Client: The target is the DUF4065 domain-containing protein from Aerococcus, possibly just one domain of it: MSMEEFASHVLSRAYKKEINITNLQLQKVMYYALKESVLENPALENIAKEIYTEPFQVWRYGPVVPEIYSKFSGFGASSLPTILYKEYDEYKDFNPKIDYLLEQNPFDLVNRSHQEDFWQKNPLNTNYSLEDVING

The starting nanobody is: QVQLVETGGGLVQAGGSLRLSCAASGNIISIDSAGWFRQAPGKQRELVAAIIDDGSTKYADSVKGRFTISRDNTKGSVYLQMNSLKPEDTAVYYCAALISPPGRPPSVYWGRGTQVTVSS

Here is the predicted structure of the unmutated complex.
């Protein structure tokens, strides 16, 4: 399990829902899918720990996984190609939150992340632990 | 270190044909899905053709009937046969593929692109 697989899973869900998704939106959907799924169903925390192989960092536009972001930096603000990515059965319990979040305005998600204590109180490039994601 | 390298681009007359090739260099286990994308000046990169791991294909409407994607799993190569080319097909063509390198998670890799120019 990994953050790269989780990103692929989110992109595949976007493809199946026929939703255009940007790099910024991908980062916020991953962040809130992990946070909200674990808060609603704490049994998912063990799976989330296995997913969390690369941390989110505090960035200007909210939490970002730098290695995932850099894979798509060439697209700027354009829609990502999603057709080549695949879904993983191990992540299916995150689908309700992923599917909901994919339909949200990504700038509303950015604004929401700016209201969280961890983002407000830590300098740029600070790593989130998984506990910081869930509880910050 | 996996890299995708496109070859076969160039200048061609309208109505002509080109065959683009995409090869993965480096040590890989598999290529699961692959696609060709193109970007004309001032436009966003768009899907041209994709072939998915079950062998099914998808094409942009503007190229249906003229372009054919295929792959050779024994060589780890992906091809785009482009027939009946039009000036509107002028773009940089990029290969992308879902590749599984040894000891690493599968990921999508992108080539650097090859120029296709179709003159009237």
């Amino acid at each position: 399990m990994s953050m790269e697989e989780f990103a692929s899973h989110v992109l595949s869900r976007a493809y199946k829902k026929e939703i255009n998704i940007t790099n910024l939106q991908l980062q916020k959907v991953m962040y809130y899918a992990l946070k909200e799924s674990v808060l609603e169903n704490p049994a998912l925390e063990n799976i989330a720990k296995e997913i969390y192989t690369e941390p989110f960092q505090v960035w200007r536009y909210g939490p970002v996984v730098p290695e995932i972001y850099s894979k798509f930096s060439g697209f700027g603000a354009s829609s990502l190609p999603t057709i080549l990515y695949k879904e993983y059965d191990e992540y299916k319990d995150f689908n309700p939150k992923i599917d909901y979040l994919l339909e949200q305005n990504p700038f509303d998600l950015v604004n929401r992340s700016h209201q969280e204590d961890f983002w407000q109180k830590n300098p740029l490039n600070t790593n989130y632990s998984l506990e910081d994601v869930i509880n910050g | 270190q996996v890299q995708l390298v496109e070859t076969g681009g160039g200048l061609v007359q309208a109505g002509g044909s080109l065959r683009l090739s995409c090869a993965a260099s480096g040590n890989i286990i598999s290529i699961d899905s692959a696609g060709w994308f193109r970007q004309a000046p001032g436009k966003q990169r768009e899907l041209v053709a994709a072939i998915i791991d079950d062998g099914s294909t998808k094409y942009a409407d503007s190229v249906k009937g003229r372009f054919t994607i295929s792959r050779d799993n024994t060589k780890g190569s992906v091809y785009l046969q482009m027939n009946s080319l039009k000036p509107e097909d002028t773009a940089v063509y990029y290969c992308a593929a879902l590749i599984s390198p040894p000891g690493r998670p599968p990921s999508v890799y992108w080539g650097r692109g090859t120029q296709v120019t179709v003159s009237s």

Where does it sit?

Consultant: On a patch of helix and loop around the target's Phe75, Pro81, Ile83 and Leu84. The nanobody covers these with framework residues Phe37, Arg45, Leu47 and Trp110, plus Ser33 in CDR1 and Ala50 and Lys58 in CDR2. Its CDR3 reaches target Lys71, Leu84, Tyr85 and Lys86. Numbering is sequential along each chain, with no antibody scheme. Every structure and binding outcome here comes from computation rather than experiment.

Client: The first step mutates the nanobody's CDR1. What does p.Asp32Ser do?

Consultant: It is predicted to be harmless, ranking about level with the start. Asp32 only grazes target Lys86, and serine makes no lasting contact, so there seems little to lose in this pose. The starting design remains the running best.

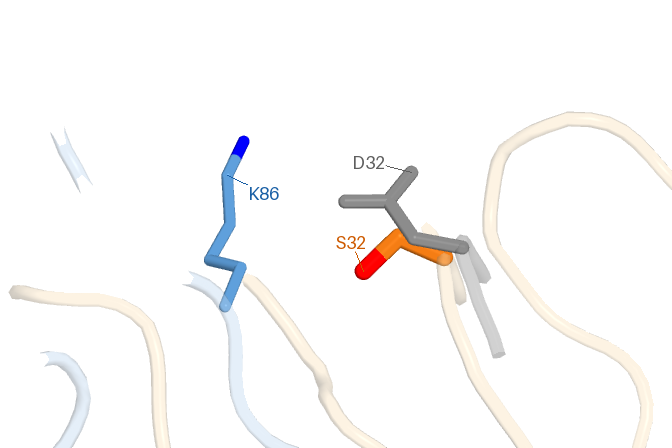
Position 32 in p.Asp32Ser beside target Lys86, with the old side chain gray, the new one orange and target residues blue. These views use one predicted model apiece and draw its polar contacts as dashes; the description keeps to bonds found in a majority of the models.

Client: And p.Val108Tyr, in CDR3?

Consultant: That ranks lower. Val108 rests against target Leu84 and Tyr85. Tyrosine keeps Tyr85, reaches Ser8, and forms hydrogen bonds with Glu4, Ser8 and the backbone of Leu84 and Lys86. However, it no longer lies against Leu84, and the binder's Ser33 trades its own packing there for a hydrogen bond. The new polar contacts may not repay the lost nonpolar fit. Valine stays.

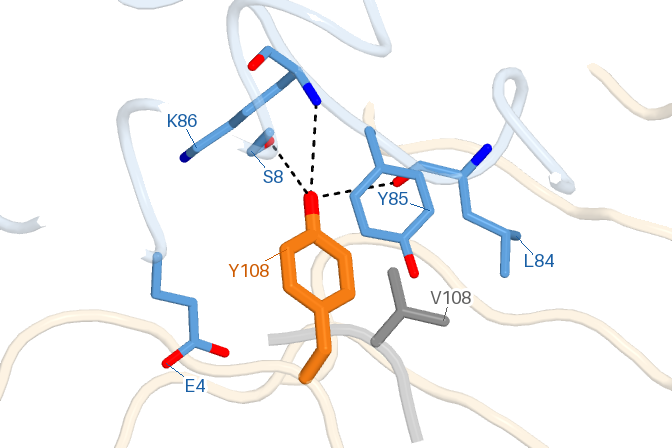
The p.Val108Tyr mutation among target Glu4, Ser8, Leu84, Tyr85 and Lys86.

Client: What about p.Ala96Leu, at the base of CDR3?

Consultant: The calculation disfavors it. Ala96 only brushes target Leu84, and with leucine the model cannot place the nanobody reliably. A larger side chain may crowd this spot, though without a dependable structure that is a guess.

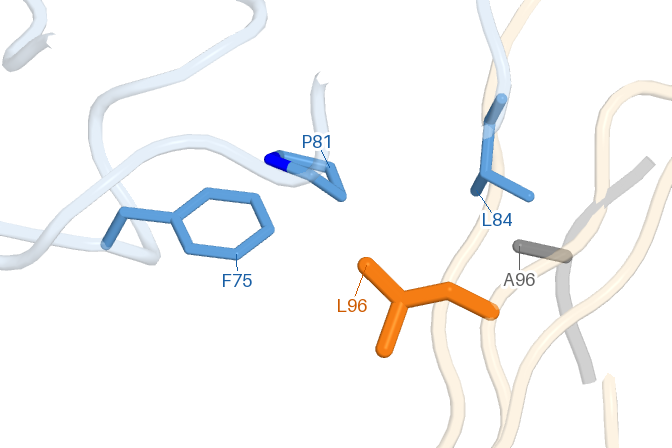
The p.Ala96Leu mutation near target Phe75, Pro81 and Leu84.

Client: How does p.Gly35Ser fare, in CDR1?

Consultant: By the model, it is less likely to bind. Gly35 also sits at the very edge of contact with target Leu84, and the serine variant has no trustworthy pose. Perhaps even a small side chain is too much here. The start is still the running best.

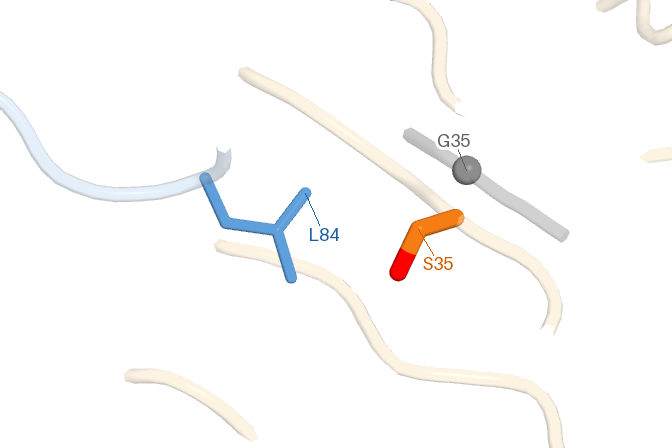
The p.Gly35Ser mutation next to target Leu84.

Client: Next is p.Ser107Lys, in CDR3.

Consultant: It ranks higher and becomes the running best. Ser107 hydrogen-bonds to target Lys71, whereas the long, positively charged lysine forms a salt bridge with target Glu4. The framework gains contacts too: Gln44 settles against target Phe75 and Gly76, and Arg45 makes a backbone-to-backbone hydrogen bond with Gly74. The benefit may come from both the charge pair and this adjusted seating.

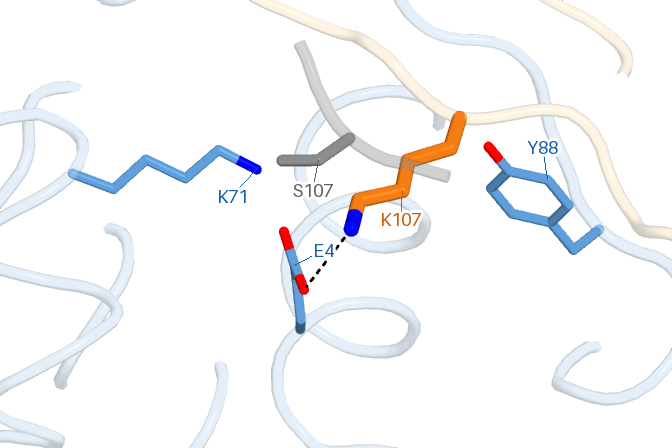
The p.Ser107Lys mutation with target Glu4, Lys71 and Tyr88.

Client: With Lys107 in place, what happens to p.Val108Tyr?

Consultant: It ranks far lower than the running best. Valine's contacts with target Leu84 and Tyr85 give way to no dependable arrangement at all. Tyrosine is disfavored in both backgrounds, which suggests the ring is too bulky for this position.

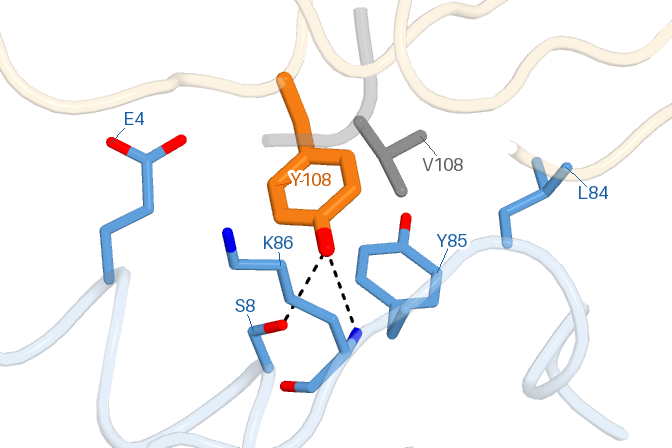
The p.Val108Tyr mutation in the Lys107 background, with target Glu4, Ser8, Leu84, Tyr85 and Lys86.

Client: What does p.Pro106Met do, in the same loop?

Consultant: It is predicted to strengthen binding greatly, and the running best now carries it alongside Lys107. Pro106 contributes a hydrogen bond from its backbone to target Tyr88. Methionine keeps that bond and lays its side chain against Lys86 and Tyr88, while the binder's Pro105 comes to rest on target Glu5. A flexible, nonpolar chain plausibly suits the aromatic ring and the hydrocarbon stem of the lysine.

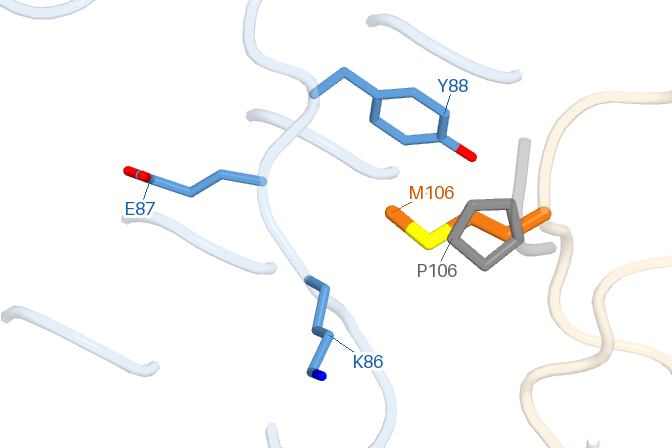
The p.Pro106Met mutation beside target Lys86, Glu87 and Tyr88.

Client: Back in CDR1, how about p.Ser33Tyr?

Consultant: The calculation strongly disfavors it. In the running best, Ser33 touches target Leu84 and hydrogen-bonds to its backbone. With tyrosine, the model finds no convincing placement. A residue this close to the target's main chain probably lacks room for a ring.

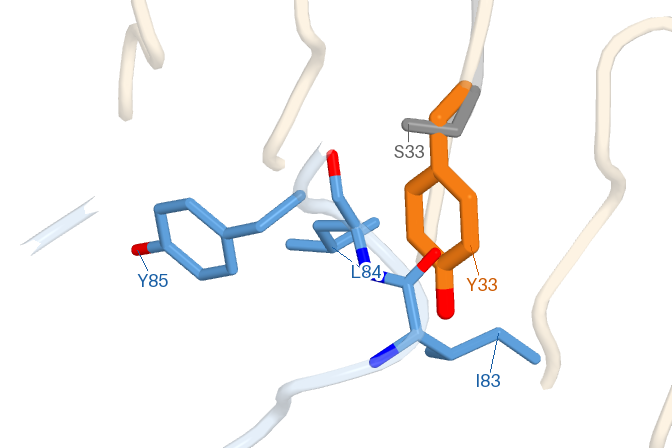
The p.Ser33Tyr variant laid onto the earlier design's pose, with target Ile83, Leu84 and Tyr85.

Client: And p.Ser33Asn?

Consultant: This one is predicted to be helpful, and it joins Met106 and Lys107 in the running best. Asparagine preserves serine's packing and hydrogen bond at target Leu84, and adds a hydrogen bond to the backbone of Ile83. Its amide seems to offer extra reach toward the main chain while staying compact.

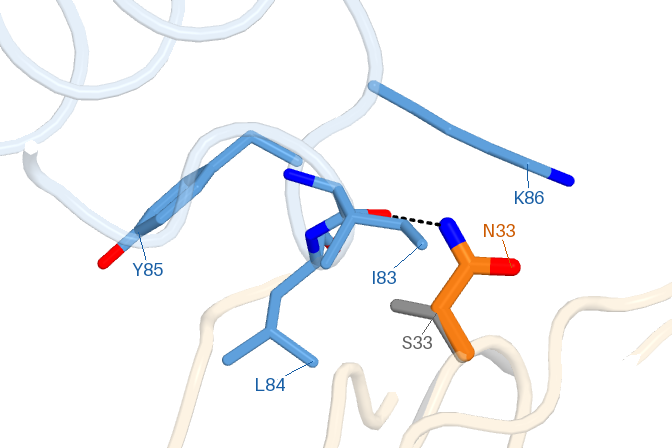
The p.Ser33Asn mutation with target Ile83, Leu84, Tyr85 and Lys86.

Client: What comes of p.Val108Ala?

Consultant: The design is much less likely to bind, by the model. Alanine still touches target Tyr85 but loses valine's contact with Leu84, which the binder's Leu98 picks up. Elsewhere, Asn33 loses its hydrogen bond to Leu84, Met106 lifts its side chain off Tyr88, and Lys107 loses its salt bridge with Glu4. Valine appears to brace the surrounding interface, with alanine too small and tyrosine too large.

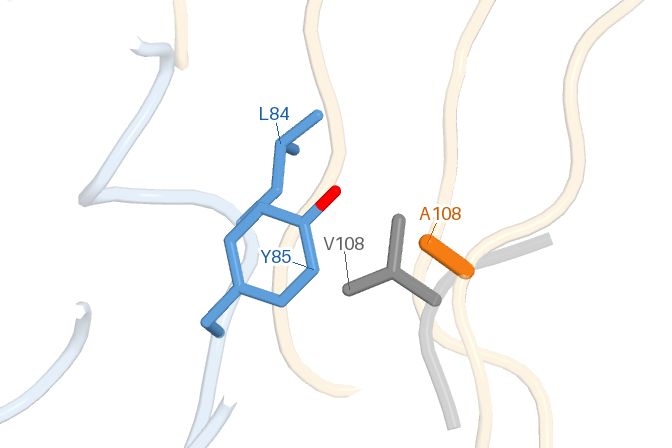
The p.Val108Ala mutation against target Leu84 and Tyr85.

Client: And p.Met106Ala?

Consultant: It ranks lower, so methionine stays. Alanine retains the backbone hydrogen bond to target Tyr88 but gives up the packing against Lys86 and Tyr88. This suggests that methionine's side chain itself matters, beyond any effect of removing proline.

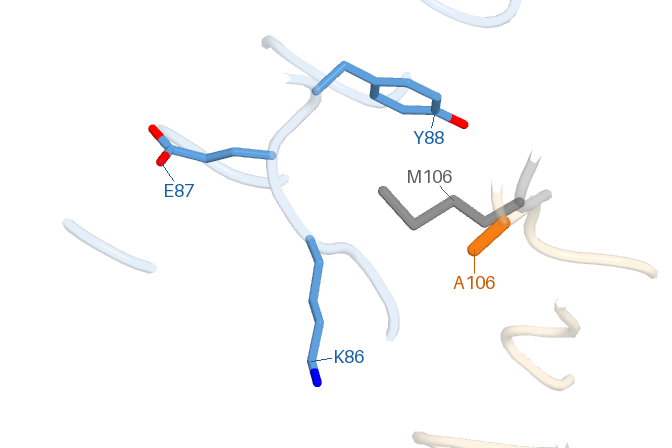
The p.Met106Ala mutation beside target Lys86, Glu87 and Tyr88.

Client: How does p.Asn33Val compare?

Consultant: It is predicted to weaken binding sharply. Valine touches target Ile83 and Leu84, but its side chain cannot make asparagine's hydrogen bonds to their backbone. Although the binder's Trp110 gains contact with Leu84, its Asp53 and Lys107 lose their salt bridges to Lys86 and Glu4, and Met106 no longer lies against Tyr88. Despite its greasy neighbors, position 33 seems to need a compact hydrogen-bonding group.

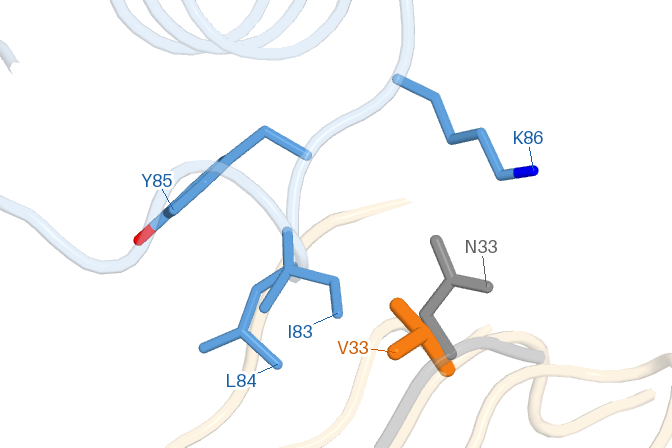
The p.Asn33Val mutation with target Ile83, Leu84, Tyr85 and Lys86.

Client: What about p.Asp32Gln?

Consultant: That ranks far lower. In the current running best, Asp32 lies against target Lys86 and forms a salt bridge with it, which it does not do in the starting design. Neutral glutamine holds no stable contact. The binder's Asp53 also loses its bridge to Lys86, and Met106 its packing on Tyr88. A new hydrogen bond from Gln44 to target Ser78 apparently cannot compensate.

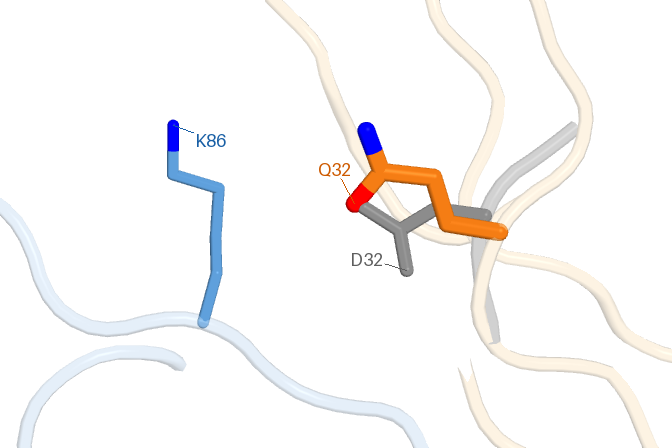
The p.Asp32Gln mutation near target Lys86.

Client: And a shorter side chain, p.Asp32Thr?

Consultant: It is also strongly disfavored by the calculation. Threonine fails to engage target Lys86, and the same Asp53 bridge and Met106 packing disappear. Both neutral replacements lose here, pointing to the missing negative charge. The earlier tolerance of serine probably reflects a pose in which that charge is not yet paired.

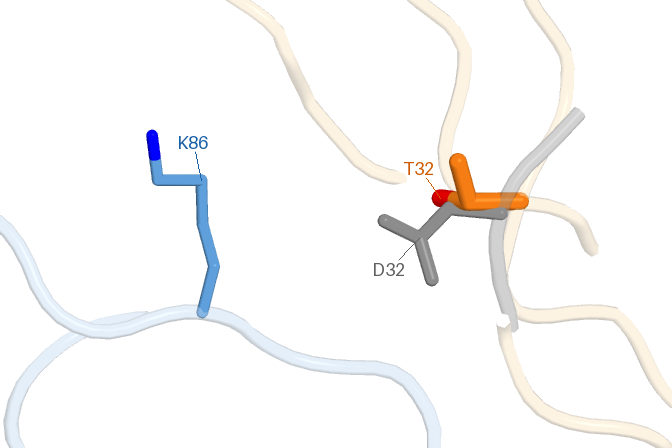
The p.Asp32Thr mutation near target Lys86.

Client: In CDR2, what does p.Asp53His do?

Consultant: It is predicted to be very harmful. Asp53 forms a salt bridge with target Lys86, while histidine makes no persistent contact. The binder's Asp32 loses its own bridge, and Met106 again comes off the Tyr88 ring. The two aspartates seem to hold the lysine together, since replacing either releases the other.

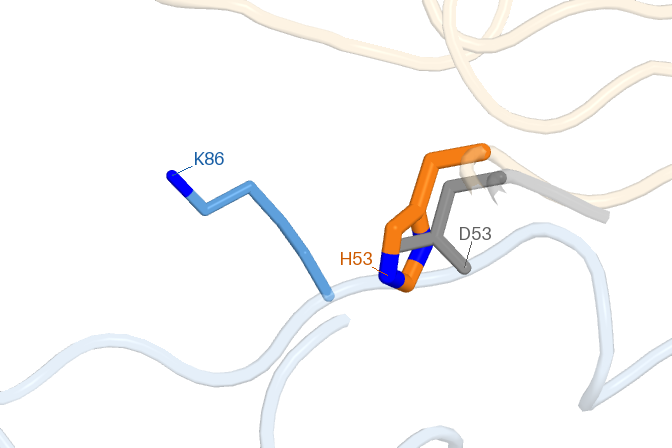
The p.Asp53His mutation near target Lys86.

Client: What about p.Leu98Met, in CDR3?

Consultant: It ranks lower, and leucine stays. Leu98 leans on target Lys86, and methionine touches both Lys86 and Tyr85. The contacts alone do not explain the drop.

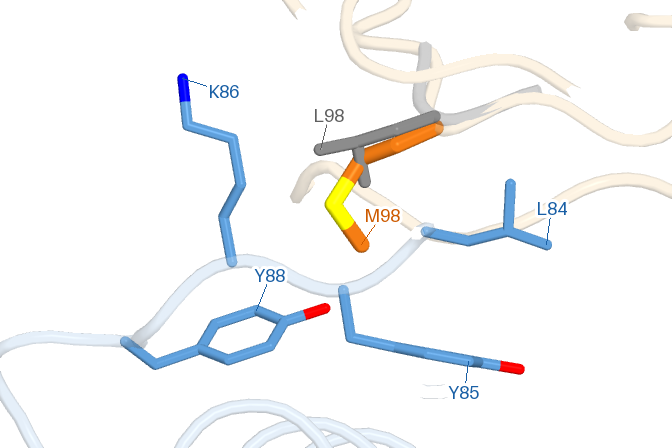
The p.Leu98Met mutation among target Leu84, Tyr85, Lys86 and Tyr88.

Client: Which design is best overall?

Consultant: The one carrying p.Ser33Asn + p.Pro106Met + p.Ser107Lys. It ranks far higher than the start and has a confidently predicted interface. Its sequence is: QVQLVETGGGLVQAGGSLRLSCAASGNIISIDNAGWFRQAPGKQRELVAAIIDDGSTKYADSVKGRFTISRDNTKGSVYLQMNSLKPEDTAVYYCAALISPPGRPMKVYWGRGTQVTVSS

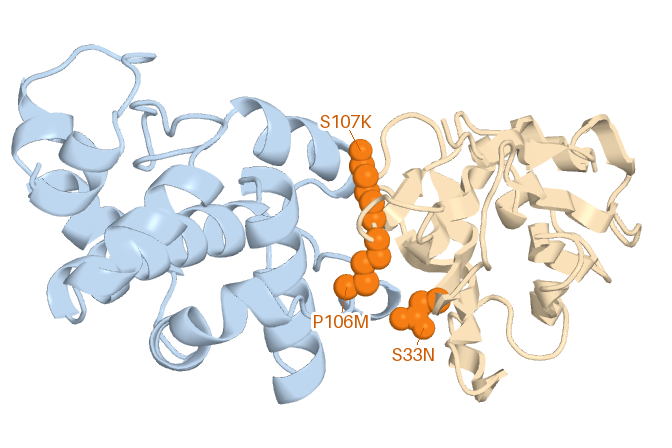
The whole final complex, with the target pale blue, the binder pale orange and the side chains that differ from the start as orange spheres.

Client: So what does this target want from a binder?

Consultant: The predictions favor a close nonpolar fit over target Phe75, Pro81, Ile83 and Leu84. The binder's Phe37, Gln44, Arg45, Ala50, Ile52, Lys58 and Trp110 supply much of that cover, though no step tests them. Val108 completes it with a medium-sized nonpolar side chain against Leu84 and Tyr85.

Around that core, the model favors a compact polar residue at binder position 33, with asparagine the best of those tried, to hydrogen-bond to the backbone of target Ile83 and Leu84. It favors negative charges at 32 and 53 for target Lys86, with Leu98 alongside, and a long nonpolar side chain at 106 to lie against Lys86 and Tyr88. At 107 it favors lysine, whose positive charge reaches Glu4.

The predictions argue against enlarging Gly35 or Ala96, putting tyrosine at 33 or 108, shrinking 106 or 108, making 33 nonpolar, swapping Leu98 for methionine, or removing either aspartate once it pairs with target Lys86. Extra contacts are not enough in themselves, and a mutation predicted to be harmless in one design needs checking again once the interface around it changes.